Reading side-chain changes in a minibinder for Hsp90

The binder covers a surface of the actinomycete molecular chaperone Hsp90 where loops, strands and helical segments display aromatic and aliphatic side chains alongside arginines and lysines. All structures and binding outcomes here come from computation, not experiment.

Target sequence: MSKLFYRGPSLATLHTDYAARHRIDTEAPVTSESSVIVDATPAQVWEVMADLRNWPAWAPGYEVLELGEMAPGAEFRWRLGGVRITSRFAVVAPGRELTWSGVVFGYKAVDQQVLEALPGGRTRVTMRESLAGPLVSLFFGVDKLRAGHDRYLAALTTELTRRSAAHH

Starting minibinder, 83 residues: QSMLDVPEENVELVTRILLDHFRAHPEHRPIVERRADAMDEDEQDDDDAAENEEEDEILEALTVYLMLRAIARQREIDAARAQ

The two are predicted to dock like this:
């Protein structure tokens, strides 16, 4: 059910009870789940996905502003398409999961990226996000969120293919 | 860019909702405007946890206000690039 006035849990609660517990807020008015299968191992995917400072080389519009240690509880600041975002790592599990809570213009998010090993040295990469705040669906709907995630996953796939060709 | 590319009809609806809120809670408007003016572009990501229902309503109004301001600013940037 779409909720125009869903307030949702606080940012702190989203961090501790959702992101850190490997889940998004499925009650949020805006949620998305997108996935892709790549011809790369989870470790190879992690090398690209977790190297946030290198985002501009393969993910247009993504840029780190402030990043220290990638550890649960650590904050980082970044930009997506000119929009500044503050996030806090919740799960940093190499080759398995990178999940954070975040805030953008007061809108609260949980962003989950899960890696699942498949036969033949392949990986399923799944991105899930919940986004909540006053009237959020009037600003940023499910289709818009999904399209953004699909573009990101396509860019990741392209980069992994480029690196694979470079090794051969 | 696409994050701030919001249909005009939705911008108008949200603006009306925010104005109706300020009509019902006139004391909230100067608080929201003052907080928004104190937040430059580099500081807008601070996390303020509400301690009560009234403060929660003020933070929600501030959230909507900041989003509308960001949309308006992006439209000005886009208009300048079109020249």
């Amino acid at each position: 059910m779409s909720k125009l006035f869903y307030r949702g849990p606080s940012l702190a609660t989203l961090h501790t009870d959702y992101a850190a517990r490997h889940r998004i807020d499925t009650e949020a008015p805006v949620t998305s789940e997108s996935s892709v299968i790549v011809d790369a191992t989870p470790a190879q995917v992690w090398e690209v996905m977790a190297d946030l400072r290198n985002w501009p080389a393969w993910a247009p519009g993504y840029e780190v502003l402030e990043l220290g240690e990638m550890a649960p509880g650590a904050e980082f600041r970044w930009r997506l398409g000119g929009v500044r975002i503050t996030s806090r790592f919740a799960v940093v599990a190499p080759g398995r999961e990178l999940t954070w809570s975040g805030v953008v213009f007061g809108y609260k998010a949980v962003d989950q990226q899960v890696l699942e090993a498949l036969p033949g040295g392949r990986t399923r990469v799944t991105m899930r996000e919940s986004l909540a705040g006053p009237l959020v669906s009037l600003f940023f709907g499910v289709d818009k969120l999904r399209a953004g995630h699909d573009r990101y996953l396509a860019a990741l796939t392209t980069e992994l293919t480029r690196r694979s060709a470079a090794h051969h | 860019q696409s994050m701030l590319d919001v249909p005009e009809e939705n911008v108008e609806l949200v603006t009306r909702i925010l104005l109706d809120h300020f009509r019902a809670h006139p004391e909230h408007r100067p608080i929201v405007e003052r907080r928004a003016d104190a937040m430059d572009e580099d500081e807008q990501d601070d996390d303020d946890a509400a301690e009560n229902e009234e403060e929660d309503e003020i933070l929600e109004a501030l959230t909507v206000y900041l989003m509308l301001r960001a949309i308006a600013r992006q439209r000005e940037i886009d208009a300048a690039r079109a020249q």

The binder meets this surface with its opening loop, its first and third helices, and an acidic middle loop. Each trial alters the working design, meaning the best variant so far.

The first trial changes valine 14 to alanine and aspartate 47 to leucine. Val14, in the first helix, touches the target's Leu135, Leu138 and Phe139, while Asp47, in the middle loop, touches its Leu11. The pair is predicted to improve binding and is carried forward. Ala14 keeps only the Phe139 contact and Leu47 has no steady partner, but binder Met3, Asp45 and Asp48 gain contacts. The binder may settle differently, though neither substitution can be credited alone.

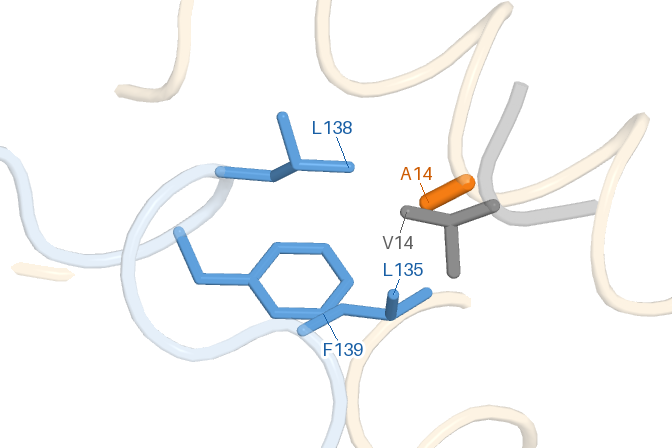
Valine 14 to alanine beside target Leu135, Leu138 and Phe139, with the old side chain gray, the new one orange and target residues blue. Only one of the repeated predictions is pictured each time, with dashes for its possible hydrogen bonds; the text follows the consensus of the predictions, so the two can differ.

Next comes aspartate 5 to proline, in the opening loop, where the backbone of Asp5 hydrogen-bonds to target Lys144. The variant ranks worse, so aspartate stays. The hydrogen bond survives, leaving the result unexplained by contacts; proline's rigidity or the loss of negative charge near the lysine could be responsible.

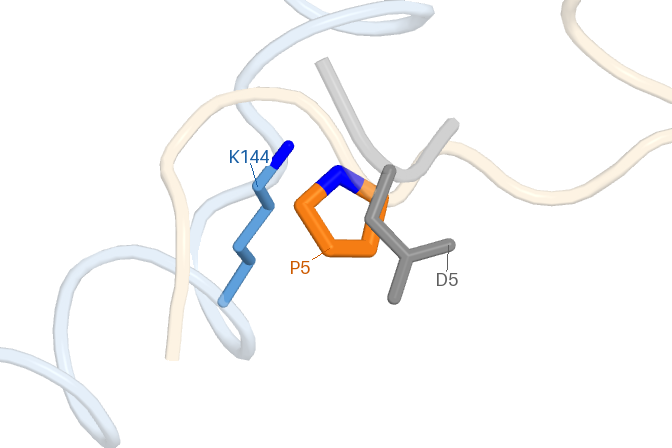
Aspartate 5 to proline, with target Lys144.

In the third helix, glutamate 60 to alanine shortens a side chain that rests against target Pro134. This is computed to be favorable, and Ala60 joins the working design. It touches the target's Phe5 and Arg7 as well as Pro134, while binder His21 reaches Phe5 and binder Asp48 and Leu59 reach Arg7. In this setting, a small residue may let the target's N-terminal segment approach more closely.

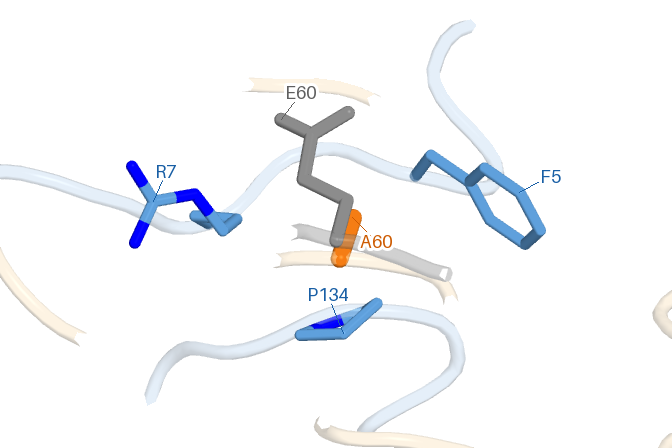
Glutamate 60 to alanine, with target Phe5, Arg7 and Pro134.

Further along that helix, methionine 67 to phenylalanine replaces a residue nestled among the target's Phe105, Tyr107, Phe139 and Phe140. Predicted binding is essentially unchanged, and Met67 remains. The ring meets the same partners, suggesting that flexible methionine already fills this aromatic cluster adequately.

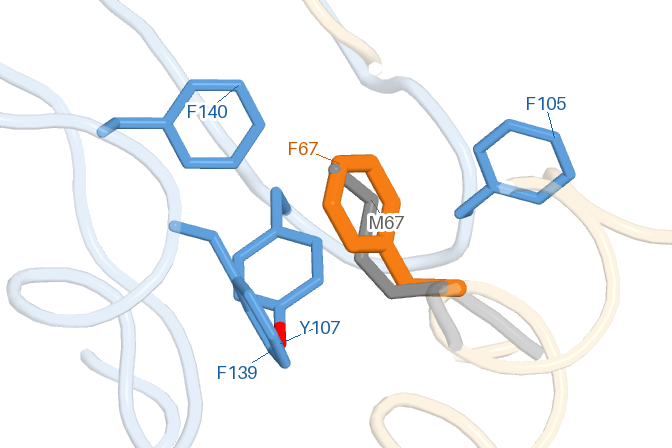
Methionine 67 to phenylalanine, with target Phe105, Tyr107, Phe139 and Phe140.

A trial in the first helix pairs asparagine 10 to valine with alanine 14 to phenylalanine. Asn10 touches target Leu138 and hydrogen-bonds to its backbone, and Ala14 touches target Phe139. The combination is predicted to weaken binding greatly and is dropped. Val10 meets Phe139 but cannot make the hydrogen bond. Phe14 reaches target Leu135, Leu138 and Phe139, yet binder Leu13, Met67 and Leu68 each lose a contact. The missing bond, crowding by the ring, or both may be to blame.

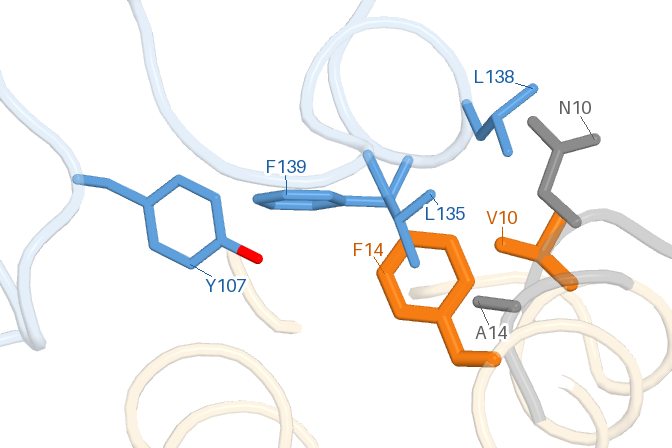
Asparagine 10 to valine and alanine 14 to phenylalanine, with target Tyr107, Leu135, Leu138 and Phe139.

Leucine 47 to methionine returns to the middle loop, where Leu47 by now touches target Gly106 and bonds through its backbone to target Arg7. The two variants rank about equally, and leucine is retained. Methionine keeps the hydrogen bond without the Gly106 contact, which therefore seems to contribute little.

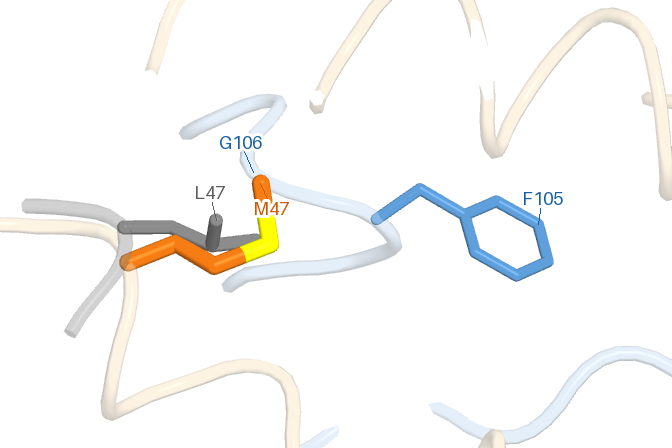
Leucine 47 to methionine, with target Phe105 and Gly106.

At the binder's tip, glutamine 1 to tyrosine alters a residue that shares a main-chain hydrogen bond with target Gly81. The substitution is computed to be neutral and is not kept. Tyr1 loses that bond and only grazes target Leu80, while binder Val64 gains contact with target Phe139. A chain end is probably too mobile for such differences to matter much.

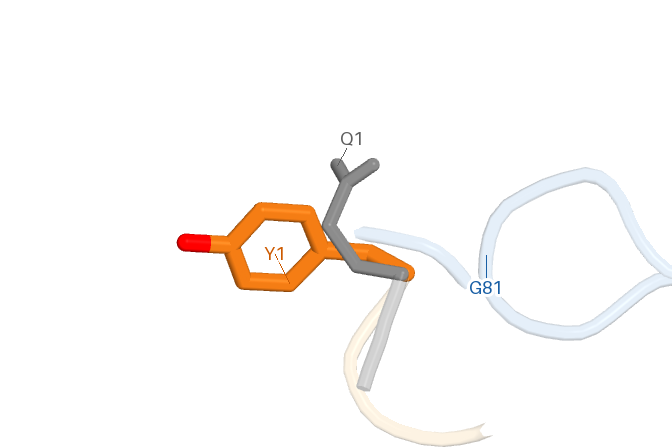
Glutamine 1 to tyrosine, with target Gly81.

Methionine 3 to glutamate puts a charge in the opening loop. Met3 lies against the target's Leu80, Val83, Val104 and Phe140, with its backbone bonded to Lys144. The ranking hardly moves, so Met3 stays. Glu3 loses Val104 and Phe140 but holds the rest. The retained backbone bond, or attraction to the nearby lysine, may cushion the loss of nonpolar contact.

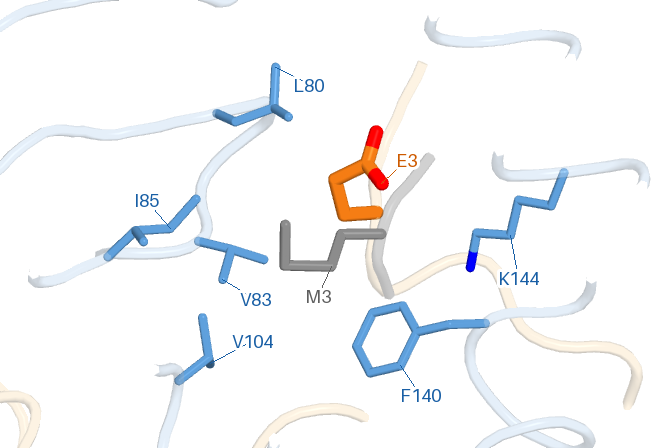
Methionine 3 to glutamate, with target Leu80, Val83, Val104, Phe140 and Lys144.

The next trial combines valine 6 to tryptophan, in the opening loop, with leucine 18 to valine, in the first helix. Val6 contacts target Phe139, and Leu18 just brushes target Phe5. Together they are predicted to destabilize the complex, and both are set aside. Trp6 spans target Phe139 and Phe140, whereas Val18 has no lasting contact. Tryptophan may fit awkwardly, or valine may support the helix less well than leucine; the trial cannot separate these possibilities.

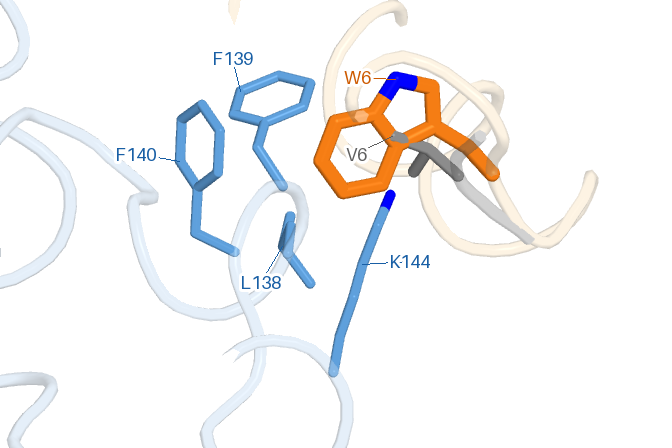
Valine 6 to tryptophan, with target Leu138, Phe139, Phe140 and Lys144.

Aspartate 42 to glutamine and aspartate 48 to tryptophan remove two charges from the middle loop. Asp42 skims target Arg77. Asp48 touches target Ser10, hydrogen-bonds with its Arg7 and Leu11, and forms a salt bridge with its Lys108. Predicted binding stays about level, and neither is adopted. The binder shifts: Gln42 still skims Arg77, Trp48 lies against target Val103, Phe105 and Gly106, and binder Asp45 and Asp46 pair with target Arg84 and Arg77. One set of interactions apparently substitutes for another.

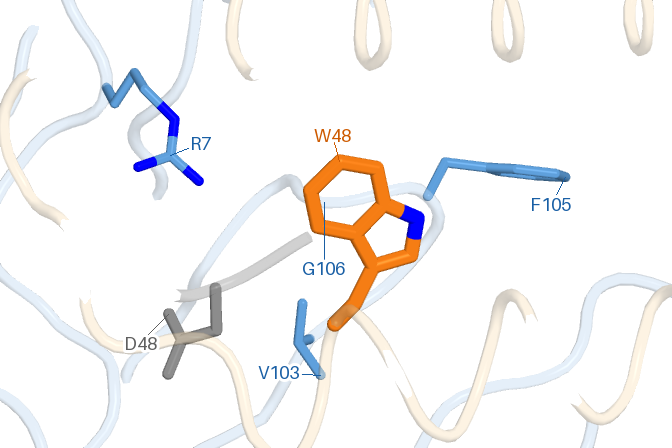
Aspartate 48 to tryptophan, with target Arg7, Val103, Phe105 and Gly106 and the old binder laid onto the new pose.

Back in the third helix, leucine 59 to asparagine accompanies threonine 63 to phenylalanine. Leu59 leans on target Arg7, and Thr63 sits against target Gly106, Tyr107 and Pro134. This variant ranks far worse and is discarded. Asn59 scarcely reaches Arg7, while Phe63 adds target Phe105 to threonine's partners. Contacts also rearrange in both binder loops, with Met3 and Leu4 losing target Leu80 and Val83. The ring may displace the binder, although asparagine, a poor helix former, could share the blame.

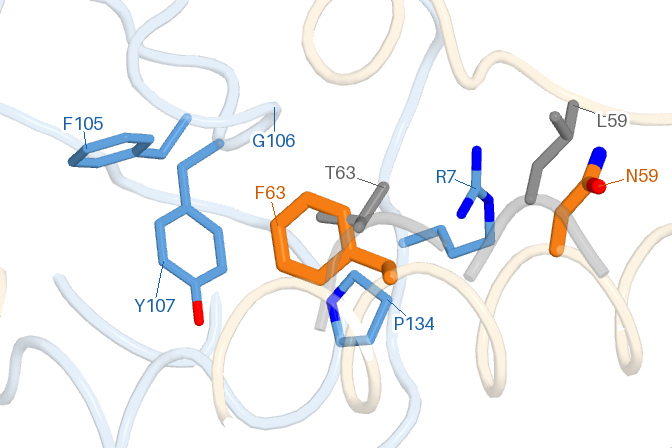
Leucine 59 to asparagine and threonine 63 to phenylalanine, with target Arg7, Phe105, Gly106, Tyr107 and Pro134.

Aspartate 45 to valine changes a middle-loop residue that currently has no stable hold on the target. It is predicted to strengthen binding and enters the working design. Val45 meets target Phe105, and binder Gln44 bonds to the backbone of target Arg84. Binder Ile17 and His21 reach target Lys3 and Leu4, though some links to target Phe5 and Arg7 disappear. A nonpolar side chain likely suits the Phe105 ring better than a carboxylate, which prefers water.

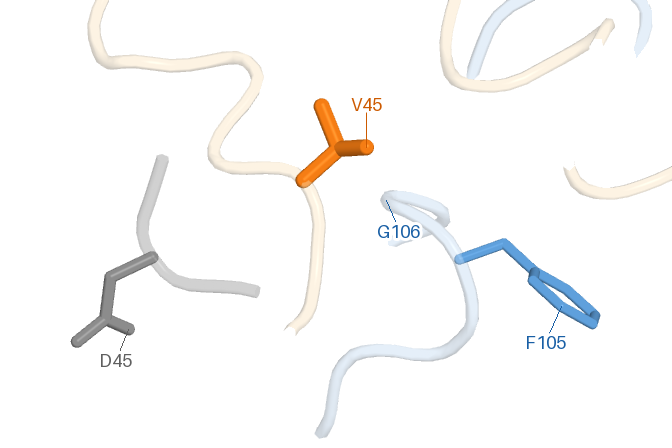
Aspartate 45 to valine, with target Phe105 and Gly106 and the old binder laid onto the new pose.

Nearby, aspartate 42 to tyrosine replaces a residue that now forms salt bridges with target Arg77 and Arg84. The computed effect is negligible, and Asp42 is kept. Tyr42 lies against both arginines, so contact between its ring and their side chains may offset the lost charge pairing.

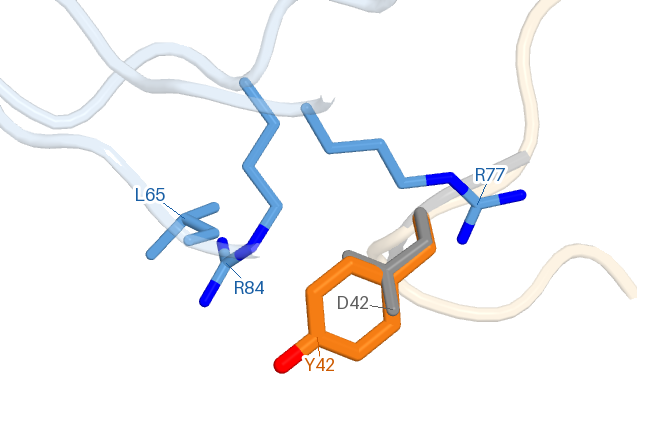
Aspartate 42 to tyrosine, with target Leu65, Arg77 and Arg84.

Alanine 60 to glutamate restores the original third-helix residue where Ala60 now touches only target Pro134. It ranks about the same, leaving alanine in place. Glu60 contacts target Phe5 and Pro134 and makes a salt bridge with target Arg7, which it lacked just before its earlier replacement. Alanine's advantage thus seems to depend on the surrounding design.

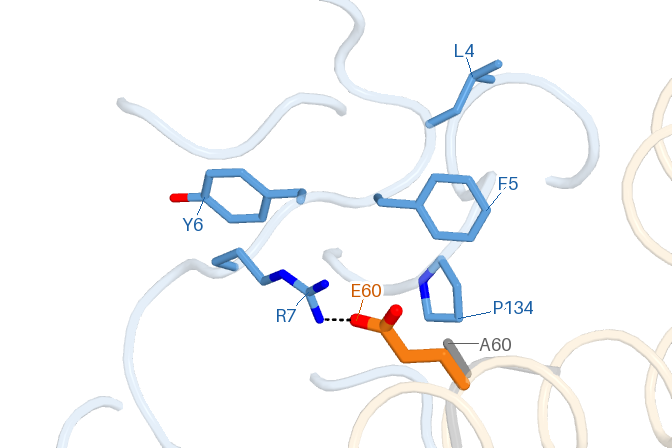
Alanine 60 to glutamate, with target Phe5, Arg7 and Pro134.

Threonine 63 to serine removes a methyl group from the helical residue touching target Gly106, Tyr107 and Pro134. No real change in binding is predicted, and Thr63 stays. Serine keeps Pro134 and hydrogen-bonds to the backbone of target Phe105, plausibly compensating for its reduced packing.

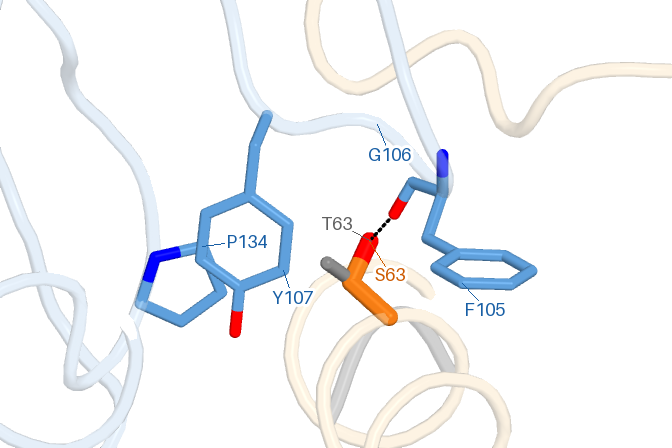
Threonine 63 to serine, with target Phe105, Gly106, Tyr107 and Pro134.

The best design overall carries Ala14, Val45, Leu47 and Ala60. It ranks far better than the start, and its interface is predicted with confidence.

Final sequence: QSMLDVPEENVELATRILLDHFRAHPEHRPIVERRADAMDEDEQVDLDAAENEEEDEILAALTVYLMLRAIARQREIDAARAQ

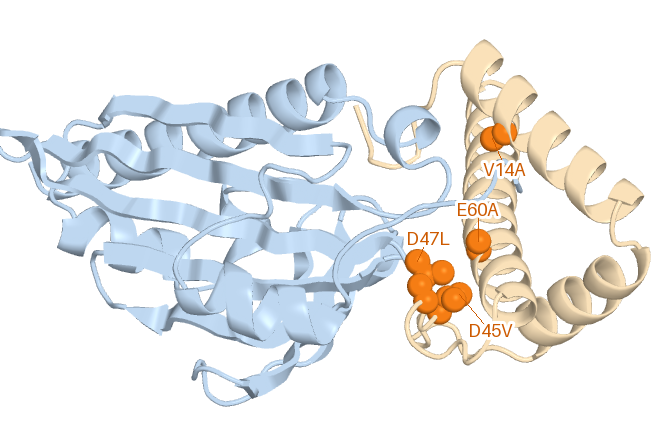
The final complex, with the target pale blue, the binder pale orange and side chains that differ from the start as orange spheres.

The predictions favor a nonpolar core over the target's Phe105, Tyr107, Pro134, Leu135, Leu138, Phe139 and Phe140. Binder Val64, Met67, Leu68 and Ile71 supply it from the third helix, helped by Val6, Leu13 and Ile17, and position 67 accepts methionine or phenylalanine. Compact residues suit binder positions 14 and 63: alanine at the former, threonine or serine at the latter. Alanine at 60 matches or beats glutamate, depending on context.

Around that core, the models favor valine over aspartate at binder position 45, and retain Asn10 bonded to the target's backbone. Binder Glu41, Asp42 and Asp48 complement the target's Arg77, Arg84 and Lys108, although positions 42 and 48 tolerate the uncharged replacements tried. The predictions argue against proline at 5. They also caution against large aromatics at 6, 14 and 63, each tested only alongside another suspect: valine at 18, valine at 10 and asparagine at 59, respectively.